Designing a nanobody against a putative viral guanylate cyclase

The target is a putative guanylate cyclase from a viral metagenome, possibly a single domain of the protein. The site brings together strand residues, a helix and a loop near the N-terminus.

Target sequence: MLPAFMPVMQRADWDCGVVCLIMLLNVTPKDAYAAARACIRNVEKGGIDVRGMKQIARRLRKSLIVVRDPTPEQLTDATGILYGRKPRGWHYMLLFQGVIYDPSDGVVWDLDEACRYKRFKPRVLLLDAT

Starting nanobody sequence: QVQLAETGGGLVQPGGARTLSCAASESISSFLIVGWYRQAPGKPRELVAEILRSGSTYYGDSLKGRFTISRDNAANTVNLQMNNLAPEDTALYYCNAKTSRGLRRYKYWGQGTQVTVSS

Predicted starting complex, target first:
Amino acid sequence: MLPAFMPVMQRADWDCGVVCLIMLLNVTPKDAYAAARACIRNVEKGGIDVRGMKQIARRLRKSLIVVRDPTPEQLTDATGILYGRKPRGWHYMLLFQGVIYDPSDGVVWDLDEACRYKRFKPRVLLLDAT
Amino acid sequence: QVQLAETGGGLVQPGGARTLSCAASESISSFLIVGWYRQAPGKPRELVAEILRSGSTYYGDSLKGRFTISRDNAANTVNLQMNNLAPEDTALYYCNAKTSRGLRRYKYWGQGTQVTVSS
């Protein structure tokens, strides 16, 4: 079966979460960026934490469930947004049926590859509850 | 269909050196990751070395400084230089290449080349 989402790369350092919402929730870029700017003051400077992601989703008439410190079993074959630590800060990536799409480079990775080569430490899994 | 061919295996004395080469039917630089794995009888396959499209390299924990992976774009090969070989390095060595097209991951394996370090 072909993938069910359209790949979208981030446009800047701050908007990896916004593009992950576009891909997971199947919303337009116009609506997603407008929602981000409406929900978060100075979003380009401060970025988007998990609370902000939920606010943006709610404004888009969508709902997210937050799974903190997901287990390997919760990540296997899962689809959602992974939020985790990298050496230079926090980053959002799309988890799609068990593999990772990184909006910073537009490449699909195995999760263990992202952890090894990108030094990505997943901490939160966001699931579409709509 | 991508084909990978390993060469350079054989019998070597302890302390010796050996270079393995992996040739691909496509341009080697088109893959995201090309690397070497090995498997001794009765043991799980283990990572030896990988080189990413960016040129970054990664090695298995037990191989500190004895093995070096490199890419030769002119020869269209990824090479594994193995130095100071010991009997525990005896294994079937496999080339592996990984890439993505769209949202699909593709992984290719060679047939393997045997390295035997005699006592």

Numbering runs sequentially along each chain rather than by an antibody scheme, and residues belong to the binder unless marked as the target's. All structures and binding effects here are computed predictions, so experiments might show something different.

At the start, CDR3 lies against target V108, W109 and D110 on a strand and reaches both the loop and the helix. CDR2 meets target R116 and Y117 on the helix, while CDR1 touches target V107, E113 and Y117.

1. Does R105L weaken or strengthen the association with the target? It weakens it greatly, by prediction. In CDR3, R105 forms salt bridges with target D110 and E113, hydrogen-bonds to the backbone of target V108 and rests against target V108 and W109. With leucine, the binder cannot be placed reliably, suggesting that this design depends on those polar links. The starting design stays.

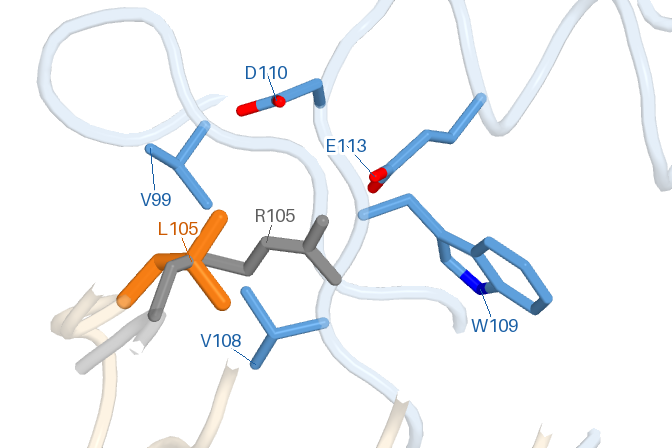
R105L, with the old side chain in gray, the new one in orange and target V99, V108, W109, D110 and E113 in blue. Only one of the repeated predictions is pictured each time, with dashes for its possible hydrogen bonds; the description keeps to bonds found in a majority of the models.

2. Can you tell whether S56R improves or worsens binding? Neither; the prediction looks neutral. S56 in CDR2 has no lasting contact, whereas the longer arginine reaches the backbone of target Y117 with a hydrogen bond. That bond may only just repay the cost of fixing a flexible side chain. The substitution is set aside.

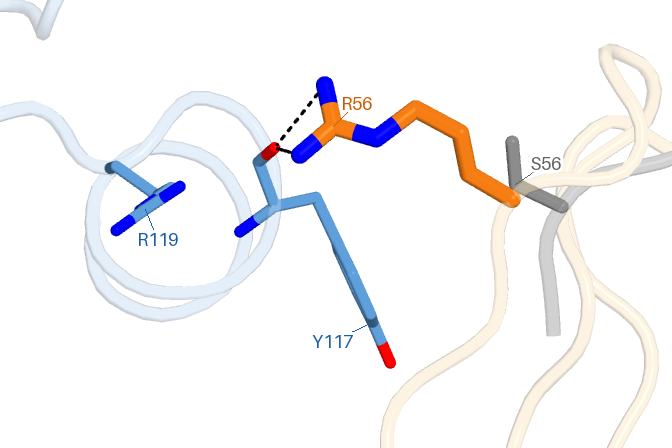
S56R beside target Y117 and R119.

3. Tighter or looser binding after R53S? Tighter, as modelled. Neither arginine nor serine at this CDR2 position keeps in touch with the target. Elsewhere, L32 shifts from target V107 to W109, and I33 leaves target Y117. These contacts do not explain the gain, but R53S is carried forward.

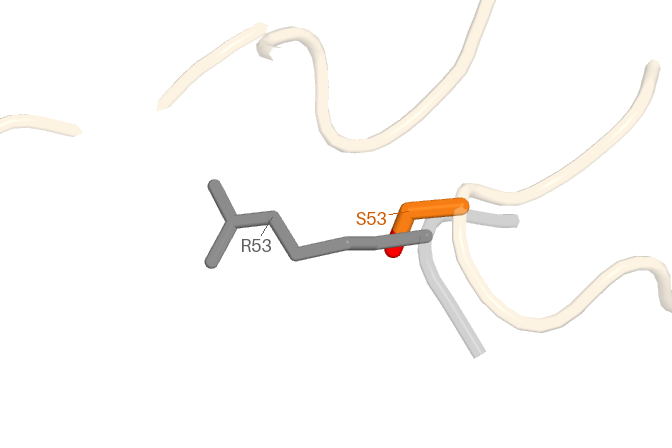
R53S, with no target residue near enough to be drawn.

4. With S53 in place, does R105L weaken or strengthen the association? It is predicted to weaken it severely. R105 still ties CDR3 to target D110, E113 and the V108 backbone, and leucine again leaves no dependable bound arrangement. This design apparently needs those links too, so the substitution is dropped.

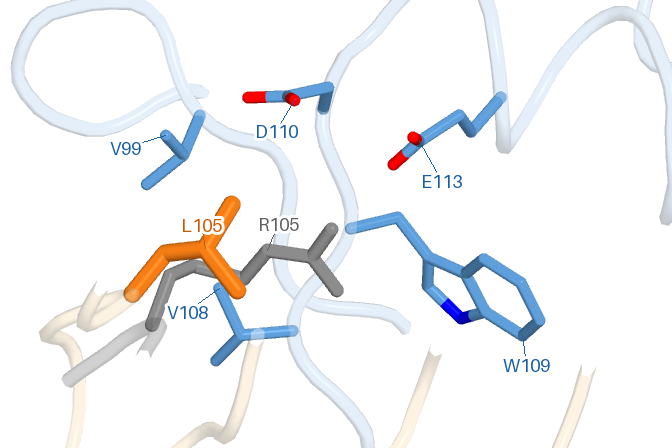
R105L among target V99, V108, W109, D110 and E113.

5. Does adding S56R to the R53S design improve or worsen binding? Neither; computed binding is about the same. Where serine had no stable partner, arginine hydrogen-bonds to the backbone of target Y117 and leans on that residue, while L32 regains target V107. The added contacts bring no clear benefit, and the best design so far is unchanged.

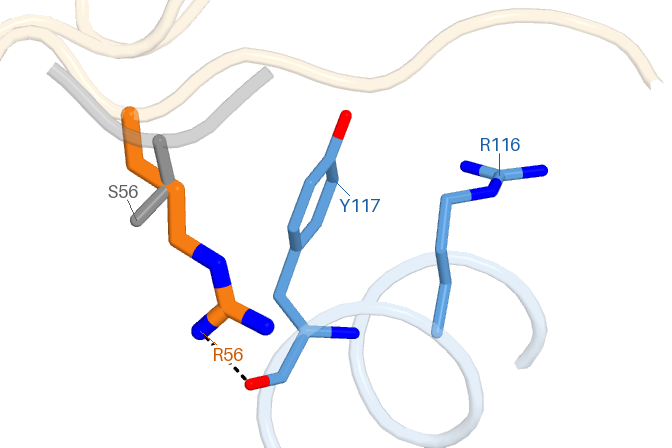
S56R near target R116 and Y117.

6. Tighter or looser after L32Y? Neither, really, in the prediction. L32 in CDR1 touches target W109. Tyrosine keeps that contact, adds target V107 and hydrogen-bonds to target E113 and the V108 backbone. I33, S100 and L103 also gain packing, but R105 loses its own bond to that backbone and its contact with target W109. Gains and losses may cancel, and leucine stays.

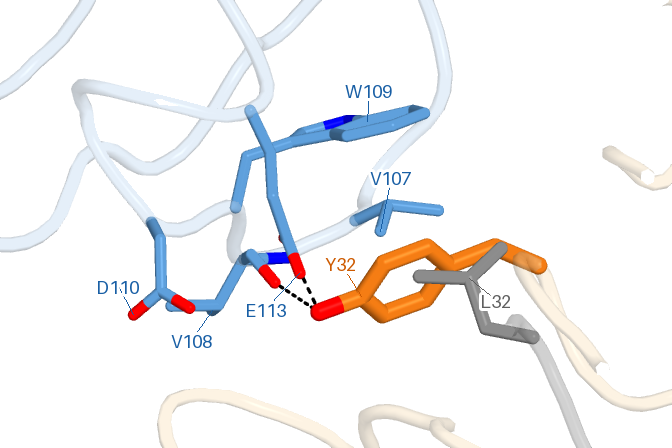
L32Y with target V107, V108, W109, D110 and E113.

7. Does the I33L/S54D/S56R variant weaken or strengthen the association? It strengthens it in the model. L33 retains isoleucine's contact with target E113 and adds target Y117, whose backbone R56 now hydrogen-bonds. Position 54 has no steady partner before or after. L32, E50 and L52 gain packing against target V107, Y117 and W109 respectively, while S100 loses its bond to the target V108 backbone. A closer fit around the helix may help, though no single substitution can take the credit. All three are kept.

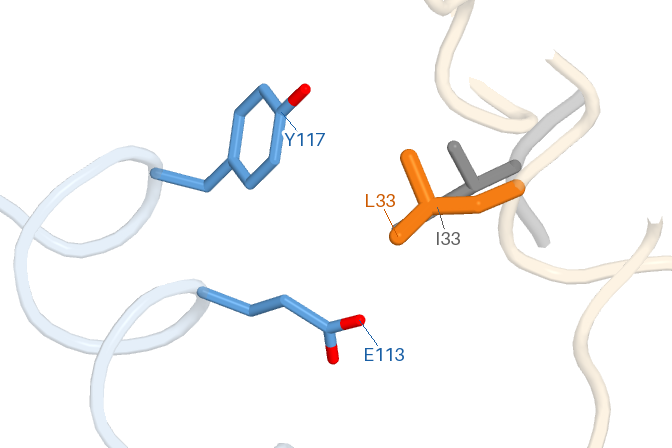
I33L next to target E113 and Y117.

8. Can you tell whether E50A improves or worsens binding? It worsens predicted binding sharply. E50 in CDR2 forms a salt bridge with target R116 and both hydrogen-bonds to and lies against target Y117. Alanine is short and uncharged, and the variant finds no convincing position on the target. The glutamate, a likely anchor to the helix, is retained.

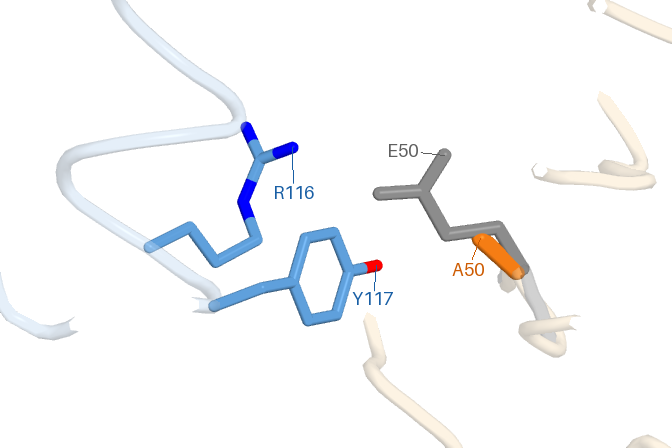
E50A laid onto the earlier design's pose, with target R116 and Y117.

9. Tighter or looser after E50S/G102R/R105M? Much looser, by prediction, with no reliable complex. Serine removes the charge that pairs with target R116, methionine removes the one that pairs with target D110 and E113, and arginine adds bulk where G102 only grazes target V108. Step 8 makes the loss of E50 a suspect, but the effects cannot be separated. None is kept.

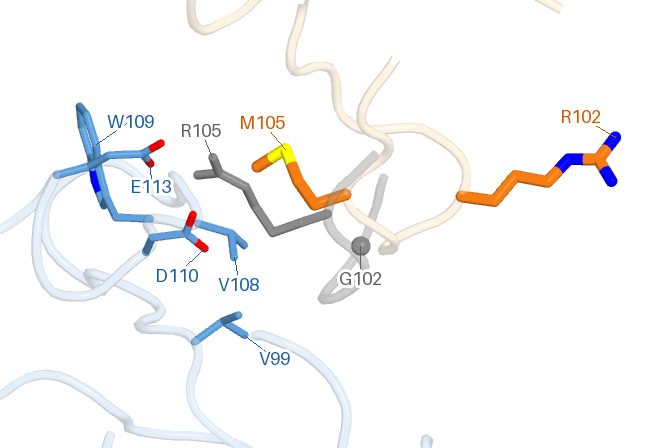
R105M and G102R laid onto the earlier design's pose, with target V99, V108, W109, D110 and E113.

10. Does L32I weaken or strengthen the association? It does neither, as computed. Leucine touches target V107 and W109; isoleucine keeps only the valine contact, and R105 slips away from target V99. Together with L32Y, this suggests that position 32 tolerates differently shaped hydrophobic side chains. L32 remains.

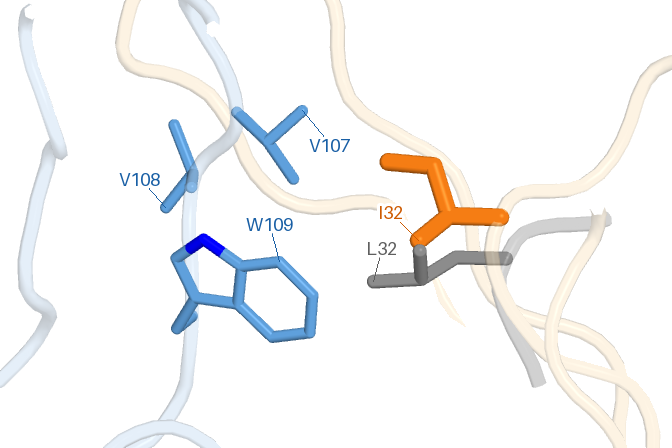
L32I alongside target V107, V108 and W109.

11. Does Y58L improve or worsen binding? It is expected to worsen it greatly. Like tyrosine, leucine at this CDR2 position sits against target R116 and Y117. However, E50 loses its salt bridge to target R116 and its packing with target Y117, while L103 picks up target P3. The broad aromatic ring may fit the helix surface better than a branched chain does. Y58 stays.

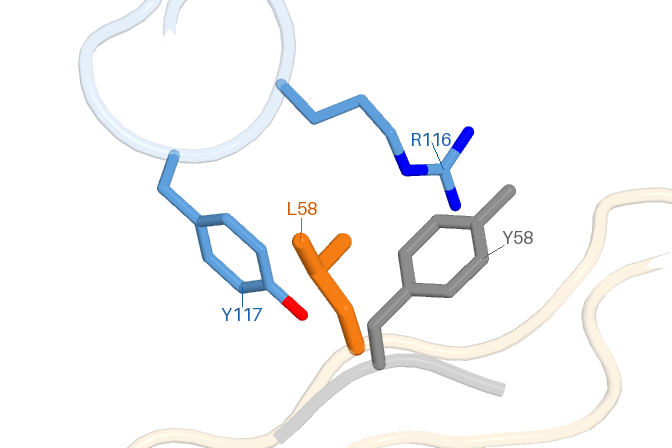
Y58L beside target R116 and Y117.

12. Tighter or looser after Y58Q? Far looser, in the model. Glutamine also meets target R116 and Y117, and nothing changes elsewhere, so the contacts alone do not explain the loss. Both replacements lack tyrosine's ring, a feature generally well suited to arginine and aromatic neighbors. Tyrosine is again retained.

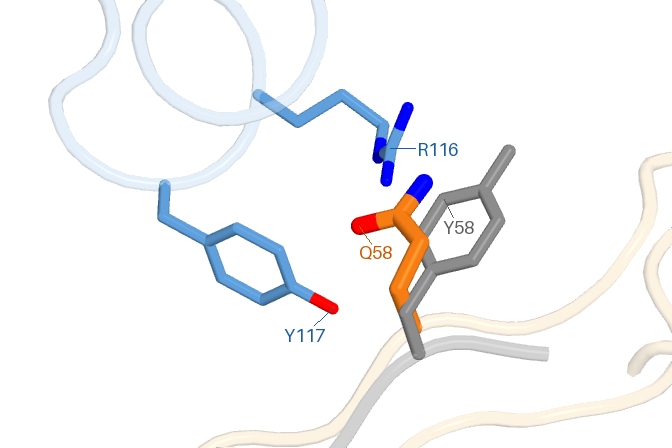
Y58Q beside target R116 and Y117.

13. Does L103S weaken or strengthen the association? It is predicted to strengthen it. L103 in CDR3 nestles against target F5, P7, F96 and Y101. Serine keeps to target F5 and P7 and adds a hydrogen bond to the F5 backbone. S100 gains target V107 and recovers its bond to the target V108 backbone, although R105 leaves target V99. A small polar residue may let CDR3 settle against the target's main chain. L103S joins the best design so far.

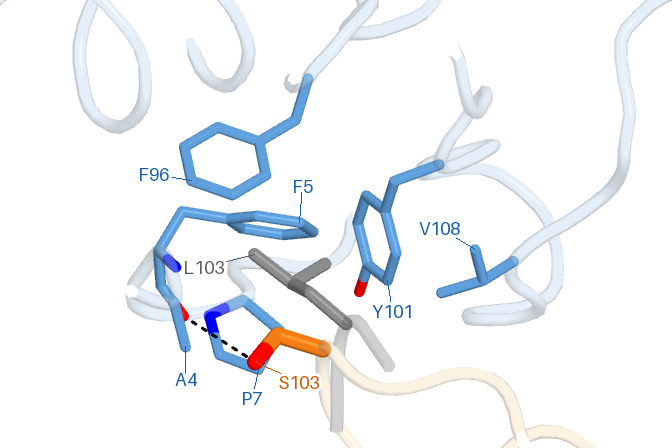
L103S with target A4, F5, P7, F96, Y101 and V108.

14. Can you tell whether L33M/L52H/G102I improves or worsens binding? It worsens modelled binding greatly, leaving the binder's placement uncertain. Beforehand, L33 contacts target E113 and Y117, L52 contacts target W109 and Y117, and G102 just brushes target P7, Y101, G106 and V108. Isoleucine may crowd the space around that glycine, or replacing the leucines may spoil their fit; this step cannot say which. All three are discarded.

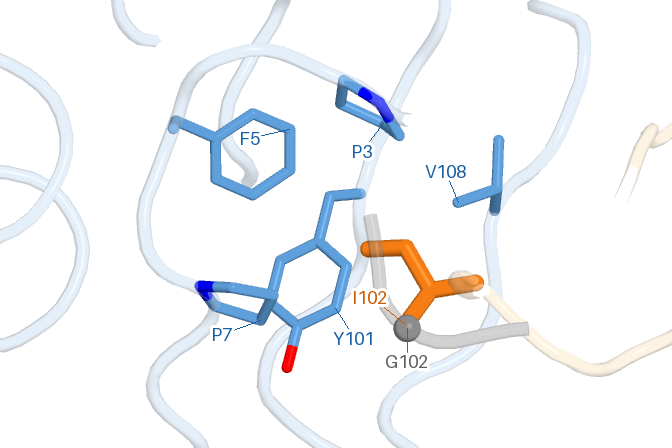
G102I near target P3, F5, P7, Y101 and V108.

15. Tighter or looser after Y58I/S100P/R105L? Much looser, as predicted, and no trustworthy complex emerges. Isoleucine removes the ring lying against target R116, and leucine removes R105's salt bridges to target D110 and E113. S100 had been hydrogen-bonded to the target V108 backbone, whereas proline has neither a hydroxyl nor an amide hydrogen and constrains the loop. This step alone cannot apportion the loss, and the variant is dropped.

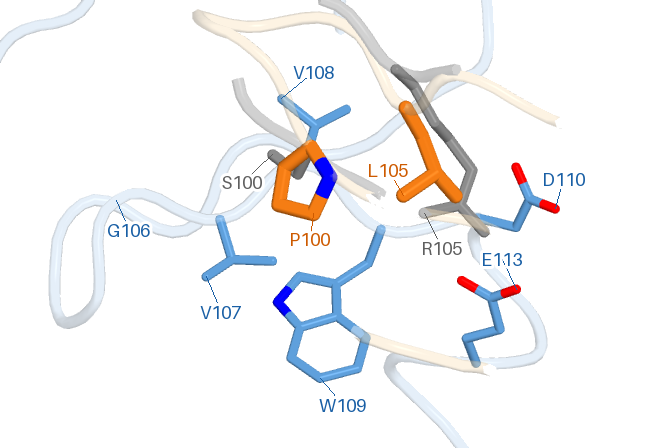
R105L and S100P laid onto the earlier design's pose, with target G106, V107, V108, W109, D110 and E113.

16. Does R105L alone weaken or strengthen the association of the best design so far? It strengthens it, by prediction, and is kept. Leucine gives up arginine's salt bridges and backbone bond but lies against target V99, V108, W109 and D110, a largely hydrophobic patch. K98 gains a salt bridge to target D110, and both K98 and E50 gain packing with target E113. Unlike in steps 1 and 4, I33L/S54D/S56R and L103S are present, and they may hold the binder well enough to make arginine dispensable. The loss in step 15 therefore points to Y58I, S100P or both.

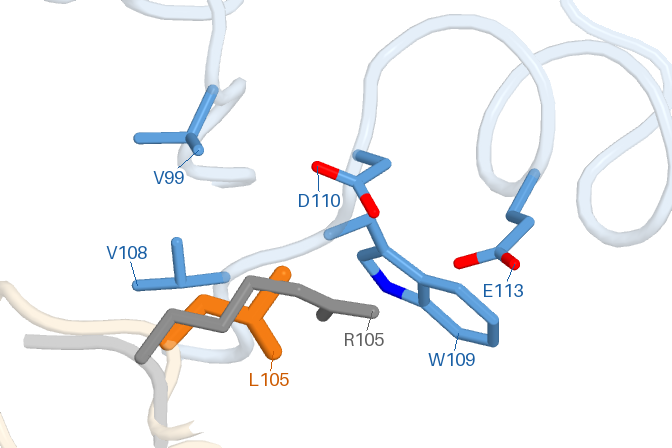
R105L facing target V99, V108, W109, D110 and E113.

17. Does the reversal S103L improve or worsen binding? It worsens computed binding by a wide margin. Leucine keeps target F5 and P7 and adds target L94, F96 and Y101, but forfeits the hydrogen bond to the F5 backbone. E50 also loses packing with target E113, as does R56 with target Y117. As in step 13, a small hydrogen-bonding residue seems to matter more here than extra hydrophobic contact. Serine stays.

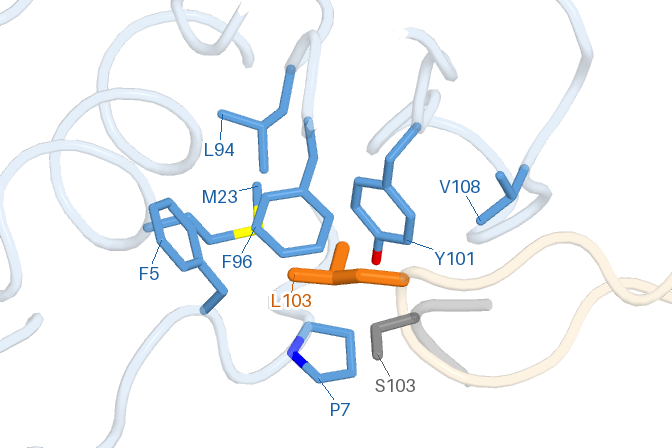
S103L among target F5, P7, L94, F96 and Y101.

The best design overall comes from step 16 and carries I33L/R53S/S54D/S56R/L103S/R105L. It is predicted to bind far better than the starting nanobody, with a confidently modelled interface.

Final sequence: QVQLAETGGGLVQPGGARTLSCAASESISSFLLVGWYRQAPGKPRELVAEILSDGRTYYGDSLKGRFTISRDNAANTVNLQMNNLAPEDTALYYCNAKTSRGSRLYKYWGQGTQVTVSS

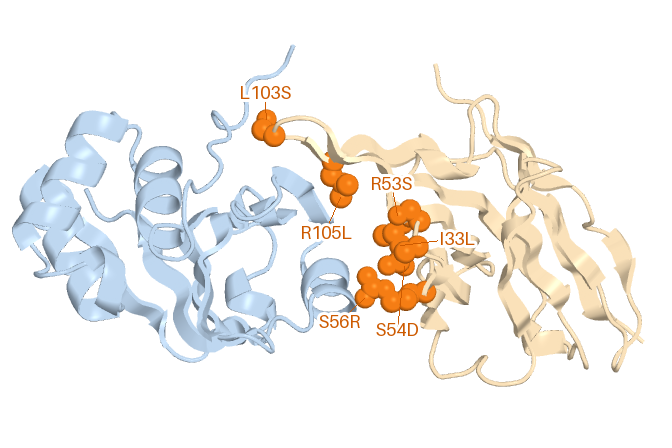
The whole final complex, with the target in pale blue, the binder in pale orange and the side chains that differ from the start as orange spheres.

At the target's helix, the predictions favor glutamate at binder position 50 to engage target R116 and Y117, and an aromatic tyrosine at 58 against target R116. L33, L52 and R56 add surrounding contacts, though none is shown to help on its own. Position 32 accepts leucine, isoleucine or tyrosine, and serine is preferred to arginine at 53.

Along the strand, the favored design pairs K98 and K107 with target D110, K98 also with target E113, and S100 with the target V108 backbone. Position 103 does best with a small hydrogen-bonding serine at the target's loop. Leucine is favored at 105 only once the other substitutions are in place; the early designs need arginine there.

The predictions argue against trimming E50, replacing the ring at 58 or restoring leucine at 103. Bulk at 102 and proline at 100 also call for caution, although they appear only alongside other substitutions.